The target is an orphan protein from Reinekea.

Target sequence: MNRIGLGSLIMTSVILCACASDPVMETADNETSTPQVPSVIFLQYLNQQAPILICNQDPQVACLNMPTSLCQASVQASAERCGPELLKAWPASFAENQANATRYAQEYRNCLLQDWVDEYGLQTARLEACGIQLPPSSESTP

Starting nanobody, numbered sequentially along the chain: QVQLVESGGGLVQPGRSLRLSCAASGYTVSEGYSAWYRQAPGKQRELVASITRRGTIDYADSVKGRFTISRDNGKNTVYLQMNSLKPEDTAVYYCNVNLGQYWGQGTQVTVSS

Co-folded model of the target and the binder:
Amino acid sequence: MNRIGLGSLIMTSVILCACASDPVMETADNETSTPQVPSVIFLQYLNQQAPILICNQDPQVACLNMPTSLCQASVQASAERCGPELLKAWPASFAENQANATRYAQEYRNCLLQDWVDEYGLQTARLEACGIQLPPSSESTP
Amino acid sequence: QVQLVESGGGLVQPGRSLRLSCAASGYTVSEGYSAWYRQAPGKQRELVASITRRGTIDYADSVKGRFTISRDNGKNTVYLQMNSLKPEDTAVYYCNVNLGQYWGQGTQVTVSS
Repeated sequence: MNRIGLGSLIMTSVILCACASDPVMETADNETSTPQVPSVIFLQYLNQQAPILICNQDPQVACLNMPTSLCQASVQASAERCGPELLKAWPASFAENQANATRYAQEYRNCLLQDWVDEYGLQTARLEACGIQLPPSSESTP
Repeated sequence: QVQLVESGGGLVQPGRSLRLSCAASGYTVSEGYSAWYRQAPGKQRELVASITRRGTIDYADSVKGRFTISRDNGKNTVYLQMNSLKPEDTAVYYCNVNLGQYWGQGTQVTVSS
């Protein structure tokens, strides 16, 4: 059982693990004993890493067969639309542990993919053919 | 199935204009992503301009202020207006729709004195 230390290694491993890895089951401490990560700092980290982690290192995204430069530009553009919405939904800070980093990295990834459906017209059937299931709370506006 | 037919390329002098057209069939350009790419000899294909389903437009820095992407939804056609052409704009220009899924055959643009 491999566990990654806190800090930048946790952030990197969590993004890779969020693709399809086994959950890391660790007894979570109360938040009073765990360092806090400001959500804006975690978002900045995700924005900086996401073009490579999503476009070069995510097998489900690779299945979409987008040119790499198109994927990276699309991630950057979608992240600009997603950032404000994610910060509204996220607490101001959260305990720095792998469960939280996995959760918020997955919410970030789902926002980018939903933006590709909404802004770029990517078909949900194309996502599903690559094993990508978006949360059922997608848009419902008539 | 999906067909993209590019036209409007040619040989022009520096400082002149060209308008490229990409007529689509089997894909509705207003409902998705459209882009123009170009590839010069010995170079990789690069993004020139794009327009999203919702109408968000992006340009490569090298063409900002000179090129304009647009679409005519009634004609199901995407355009690239290219003004103030330079020799470094010489390339084969490709239409792309649906985030890299469909590509046209390309149209040659040559800017030479």

All structures and binding changes here are computational predictions, not experimental observations.

## Candidate 1

Problem: Is mutating the nanobody's Arg54 to Phe and Thr56 to Arg harmful or helpful?

Solution: Very harmful, the predictions suggest. In the starting template, these CDR2 residues hydrogen-bond to the target's Asp118 backbone and Glu119, respectively. The candidate has no reliable pose, so its new contacts are unknown. The template stays.

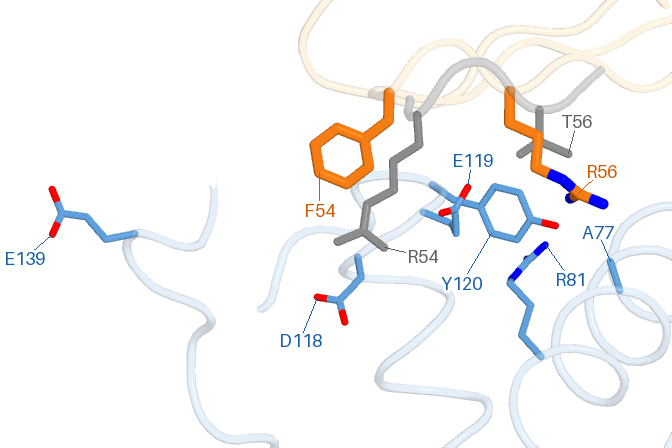
Arg54 to Phe and Thr56 to Arg near target Asp118 and Glu119, with old side chains gray, new ones orange and target residues blue. In every panel, a dashed line is a polar contact in that particular model; only those that persist from model to model count as bonds in the text.

## Candidate 2

Problem: State whether Arg53 to Met with Gln101 to Ser is favourable or unfavourable for binding.

Solution: Strongly unfavourable, as modelled, and not kept. Arg53 in CDR2 hydrogen-bonds to the backbone of target Asp118 and Glu119, while Gln101 in CDR3 rests against target Arg126. No trustworthy pose emerges, but methionine lacks arginine's side-chain donors and serine has less reach.

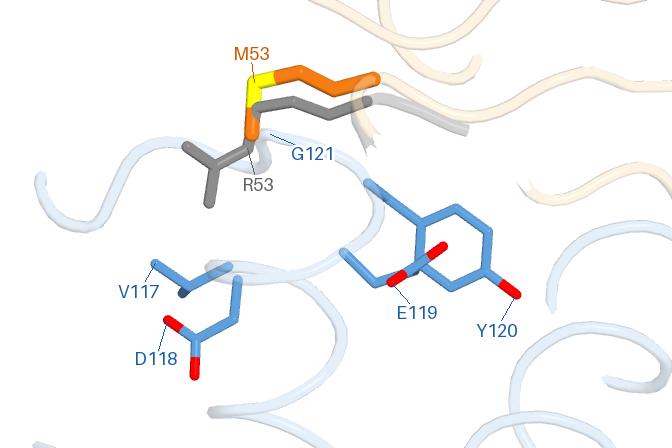
Arg53 to Met beside target Asp118, Glu119 and Tyr120.

## Candidate 3

Problem: Is binding preserved, improved, or reduced following Glu31 to Leu and Leu99 to Ile?

Solution: Predicted binding is greatly reduced, so the template stands. Glu31 in CDR1 only grazes target Gly121, whereas Leu99 in CDR3 sits among target Met66, Leu70, Tyr120 and Leu122. Isoleucine's earlier branch may fit this hydrophobic patch poorly, though the pose is uncertain and either mutation could be responsible.

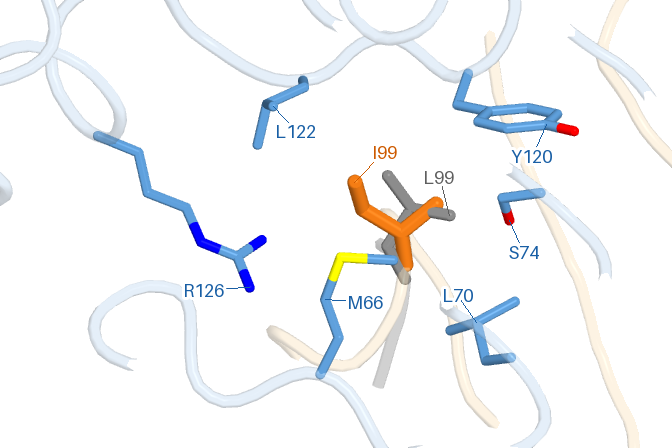
Leu99 to Ile among target Met66, Leu70, Tyr120 and Leu122.

## Candidate 4

Problem: Does Arg53 to Trp with Gln101 to Glu harm or help?

Solution: It is predicted to harm greatly and is dropped. Tryptophan removes a positive charge beside target Asp118 and Glu119. Glutamate might attract target Arg126, but no dependable pose shows this.

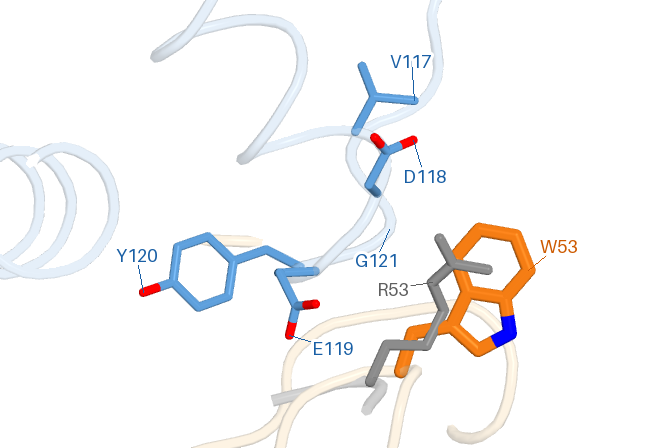
Arg53 to Trp near target Asp118, Glu119 and Tyr120.

## Candidate 5

Problem: Is Thr56 to His with Gly100 to Phe favourable or unfavourable?

Solution: The model rates it highly unfavourable, and it is discarded. Thr56 hydrogen-bonds to target Glu119, and Gly100 in CDR3 skims target Pro67 and Leu70. Both replacements add bulk, but their placement is unresolved.

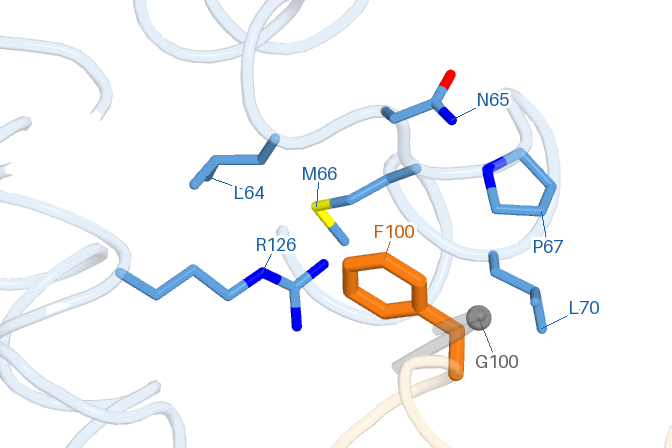
Gly100 to Phe near target Met66, Pro67 and Leu70.

## Candidate 6

Problem: Do Thr52 to Ile and Gln101 to Phe preserve, improve, or reduce binding?

Solution: They reduce predicted binding, leaving the template unchanged. Thr52 in CDR2 hydrogen-bonds to target Glu119, which isoleucine's side chain cannot do. Without a credible pose, the effect of phenylalanine near target Arg126 is unclear.

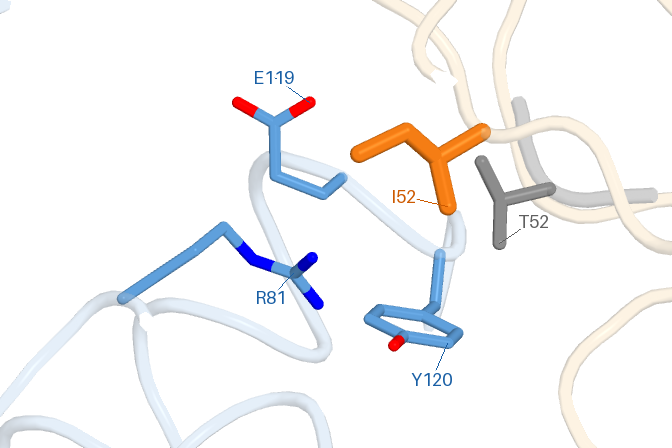
Thr52 to Ile beside target Glu119 and Tyr120.

## Candidate 7

Problem: Is Glu31 to Asp with Tyr33 to Val harmful or helpful?

Solution: Harmful, by prediction, so neither is kept. Tyr33 in CDR1 lies against target Leu70 and Tyr120 and shares a backbone hydrogen bond with the latter; Glu31 is peripheral. Both side chains shrink, but no firm pose explains the loss.

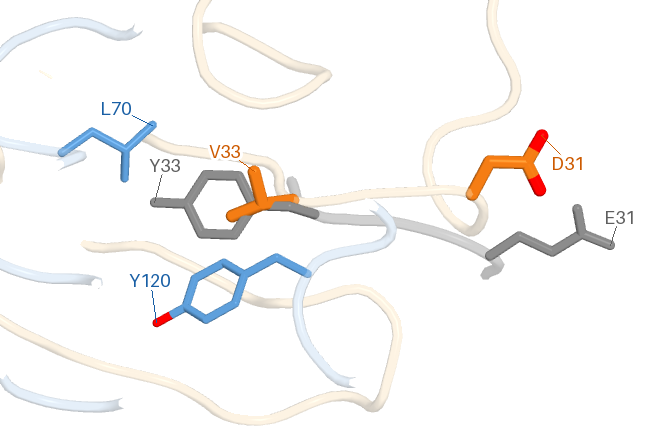
Tyr33 to Val and Glu31 to Asp, with target Leu70 and Tyr120.

## Candidate 8

Problem: State whether Leu99 to Phe with Gln101 to Leu is favourable or unfavourable.

Solution: Favourable, as modelled, and this becomes the template. Phe99 retains leucine's four hydrophobic partners, also reaches target Ser74 and Trp116, and gains a hydrogen bond from its backbone to target Arg126. Leu101 still meets Arg126, while nanobody Asn98 loses its bond to target Gln123. The ring probably fills the patch better, although neither mutation is tested alone.

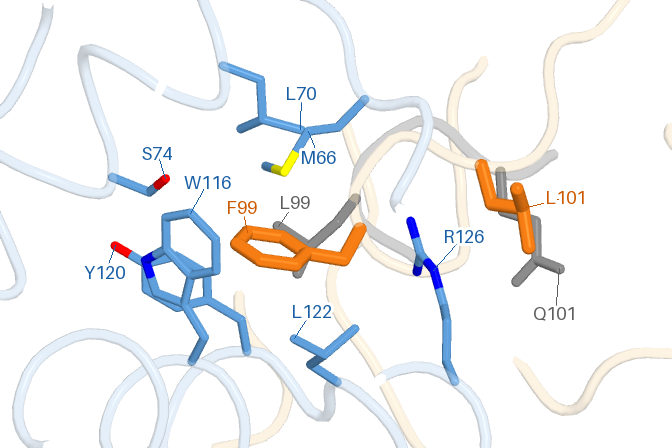
Leu99 to Phe and Gln101 to Leu, with target Leu70, Trp116, Tyr120 and Arg126.

## Candidate 9

Problem: Is binding preserved, improved, or reduced following Gly32 to Leu, Phe99 to Asn and Gly100 to Ala?

Solution: Sharply reduced, the model predicts; the template stays. Both glycines, which touch the target only lightly, lose flexibility. No reliable pose results, but small, polar asparagine seems ill-suited to Phe99's hydrophobic surroundings.

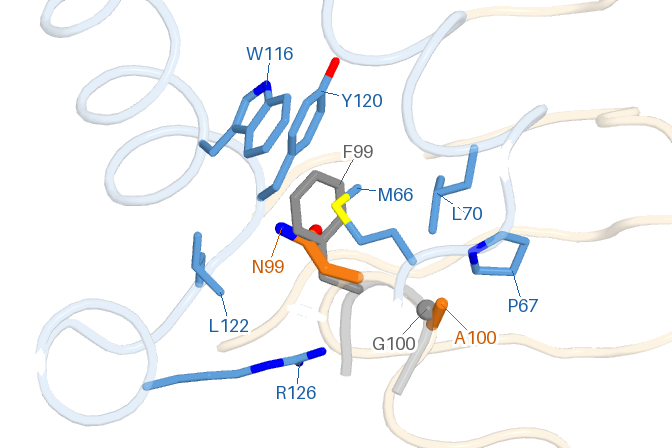
Phe99 to Asn and Gly100 to Ala near target Met66, Leu70 and Trp116.

## Candidate 10

Problem: Is Thr52 to His with Gly100 to Phe harmful or helpful?

Solution: Very harmful in the prediction, and not adopted. His52 touches target Glu119 without threonine's hydrogen bond, while Phe100 settles against target Met66, Pro67 and Leu70. Nanobody Arg53 gains a hydrogen bond to target Val117's backbone, and Arg54 a salt bridge with target Asp118. However, Tyr33, Thr56 and Asn98 lose contacts with target Leu70, Glu119 and Arg126, respectively. The gains apparently fail to compensate.

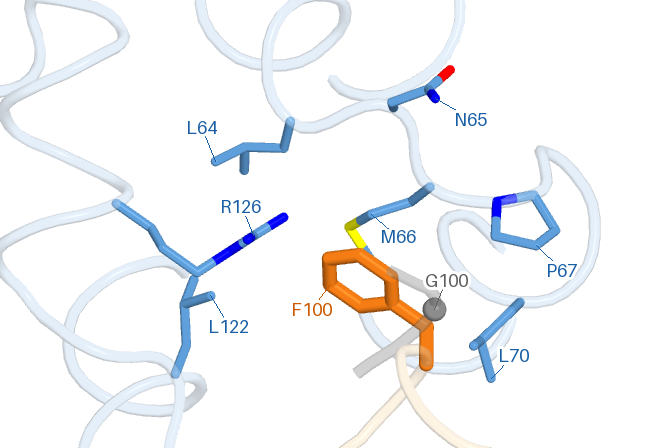
Gly100 to Phe beside target Met66, Pro67 and Leu70.

## Candidate 11

Problem: Is Phe99 to Tyr with Gly100 to Asp favourable or unfavourable?

Solution: It is computed to be strongly unfavourable and is set aside. The pose is uncertain, but a hydroxyl and a charge may both be costly beside the target's nonpolar Met66, Pro67 and Leu70.

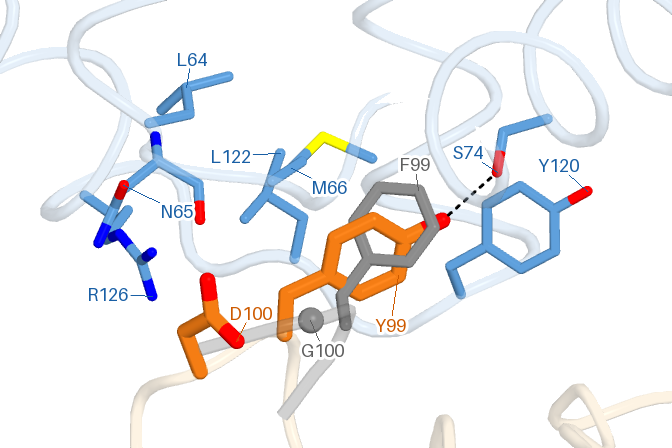
Phe99 to Tyr and Gly100 to Asp near target Met66, Tyr120 and Leu122.

## Candidate 12

Problem: Does Thr56 to Arg alone preserve, improve, or reduce binding?

Solution: It greatly reduces predicted binding on this template, which is retained. Threonine's hydroxyl bonds to target Glu119. Arginine looks like a natural partner for that acid, yet no convincing pose appears, and the contacts offer no explanation.

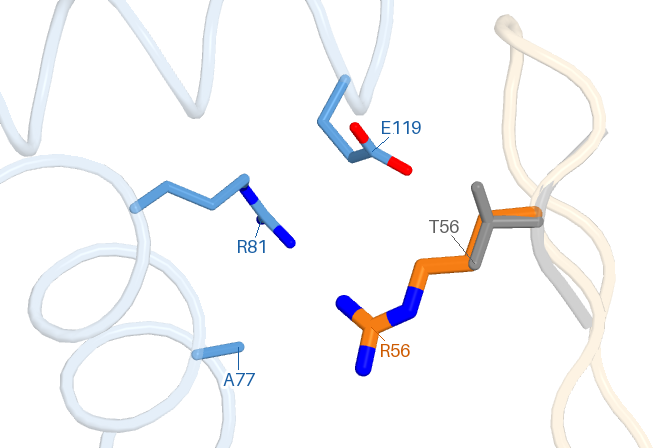
Thr56 to Arg near target Ala77, Arg81 and Glu119.

## Candidate 13

Problem: Is Asn98 to Thr with Phe99 to Thr harmful or helpful?

Solution: Severely harmful, according to the model, so both are dropped. The original residues hydrogen-bond to target Arg126 through their backbones. No dependable pose remains, but threonine probably covers too little of the patch that Phe99 fills.

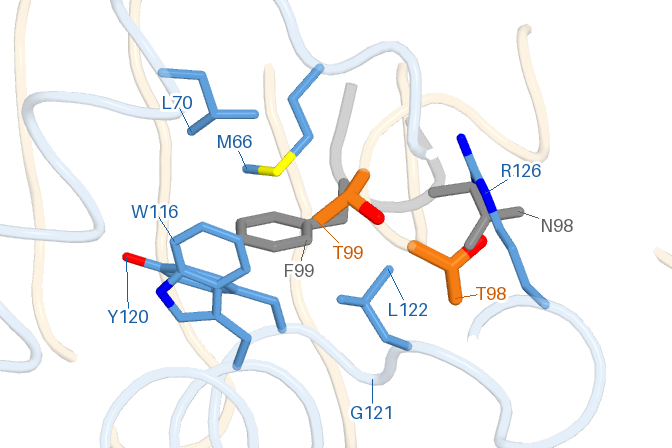
Asn98 to Thr and Phe99 to Thr near target Trp116, Tyr120 and Arg126.

## Candidate 14

Problem: State whether Gly32 to Lys with Gly100 to Tyr is favourable or unfavourable.

Solution: Highly unfavourable by prediction; the template holds. Gly32 in CDR1 brushes target Tyr120 and Gly121, and Gly100 brushes target Asn65, Pro67 and Leu70. Large replacements could crowd the interface or distort the loops, though the pose is unresolved.

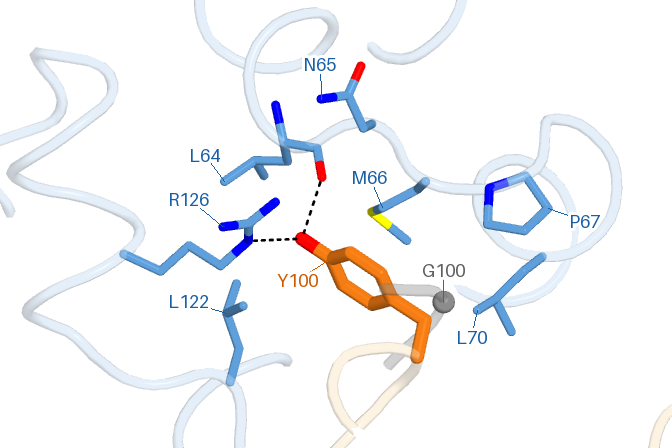
Gly100 to Tyr near target Asn65, Pro67 and Leu70.

## Candidate 15

Problem: Is binding preserved, improved, or reduced following Tyr33 to Val alone?

Solution: Predicted binding is greatly improved, giving a new template. Val33 keeps the backbone hydrogen bond and packing with target Tyr120 but gives up target Leu70. Nanobody Ala35 now meets Leu70, and framework Tyr37 hydrogen-bonds to target Ser69 and Leu70's backbone. Removing the ring plausibly lets this helix sit closer. Candidate 7's loss may therefore reflect Asp31 or the earlier CDR3.

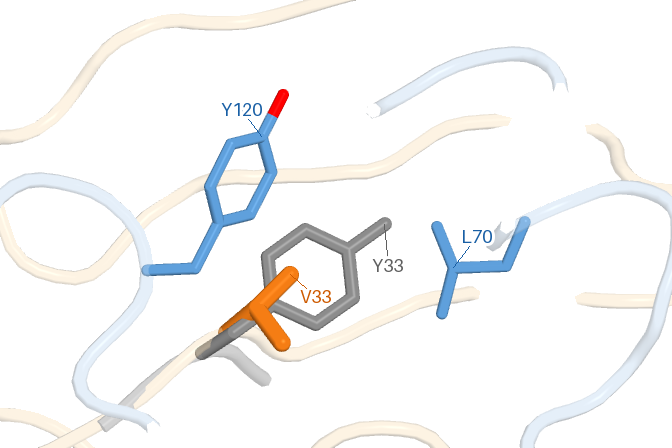
Tyr33 to Val beside target Leu70 and Tyr120.

## Candidate 16

Problem: Does Thr52 to His with Asn98 to Tyr harm or help?

Solution: The model predicts great harm, and neither is kept. Thr52 bonds to target Glu119, and Asn98's backbone to target Arg126. No firm pose emerges, but His52 may again miss threonine's hydrogen bond.

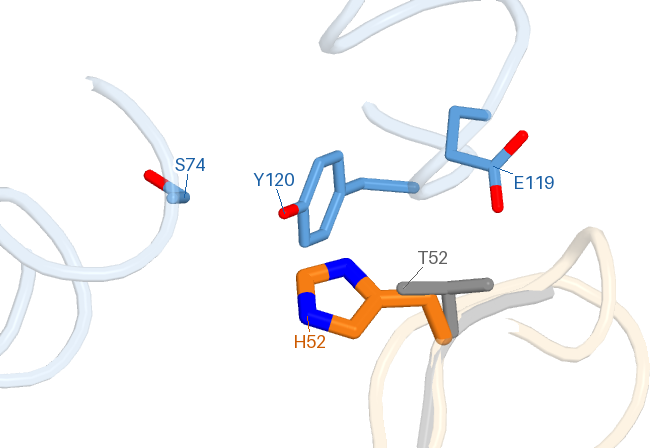
Thr52 to His, laid onto the template's pose, near target Glu119 and Tyr120.

## Candidate 17

Problem: Is Phe99 to Arg favourable or unfavourable?

Solution: Strongly unfavourable, as computed, so Phe99 stays. Although the pose is unreliable, this lone mutation suggests that the patch around target Met66, Leu70 and Trp116 prefers a nonpolar ring to a charge.

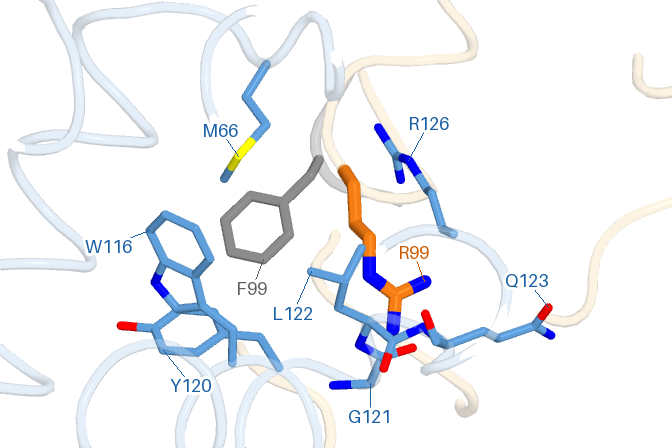
Phe99 to Arg, laid onto the template's pose, near target Met66, Trp116 and Tyr120.

## Candidate 18

Problem: Is binding preserved, improved, or reduced following Arg54 to Phe, Thr56 to Arg and Asp58 to Asn?

Solution: Improved, the model predicts, and all three are kept. Phe54 gives up arginine's hydrogen bonds but still lies against target Glu119. Arg56 trades threonine's bond to Glu119 for a salt bridge with target Asp115 and hydrogen bonds to target Ser78 and Tyr120, despite approaching the target's positive Arg81. Asn58, like aspartate, only grazes target Ala73. Since Arg56 fares badly in candidates 1 and 12, it may depend on Val33 or Asn58; no single mutation can take the credit.

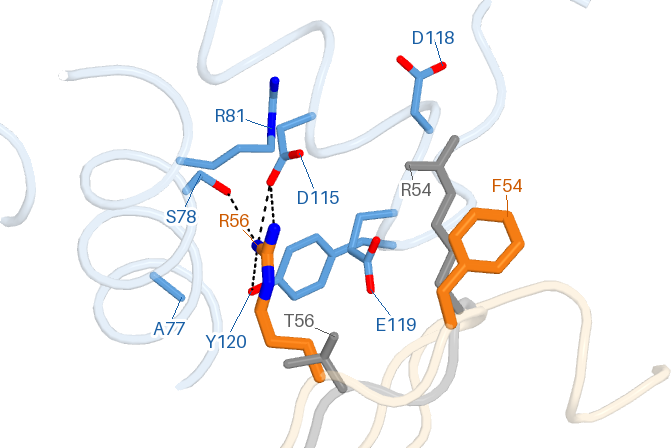
Thr56 to Arg and Arg54 to Phe, with target Ser78, Arg81, Asp115 and Glu119.

## What the predictions favour

Candidate 18 is the best overall, with a confidently modelled interface and far better predicted binding than the start. It carries Val33, Phe54, Arg56, Asn58, Phe99 and Leu101.

Final sequence: QVQLVESGGGLVQPGRSLRLSCAASGYTVSEGVSAWYRQAPGKQRELVASITRFGRINYADSVKGRFTISRDNGKNTVYLQMNSLKPEDTAVYYCNVNFGLYWGQGTQVTVSS

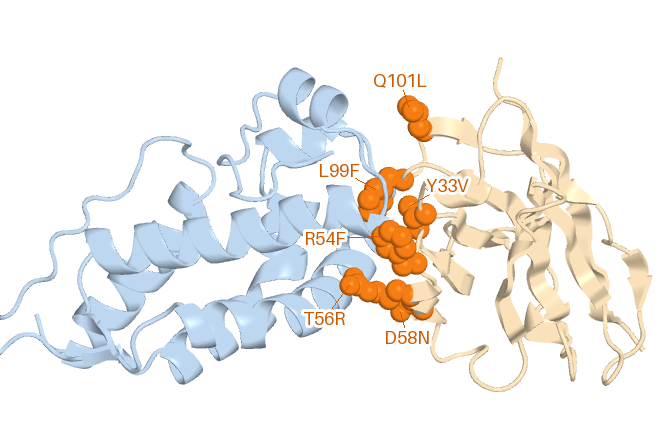
The final complex, with the target pale blue, the nanobody pale orange and the mutated side chains as orange spheres.

The predictions favour a nonpolar ring at nanobody position 99, against target Met66, Leu70, Trp116, Tyr120 and Leu122. They favour compact valine at 33, which keeps the backbone bond to target Tyr120 while nanobody Ala35, Tyr37 and Leu47 meet the helix at target Ser69 and Leu70.

Along the target's acidic stretch, the preferred CDR2 has Thr52's small hydroxyl for Glu119 and Arg53 for the Asp118 and Glu119 backbone. Long, positive Arg56 reaches target Asp115, but is favoured only alongside the other final mutations.

Avoid polar or charged side chains at 99. Replacing Thr52, Arg53, Asn98, Gly32 or Gly100 also looks risky, although those positions are only ever mutated in combination.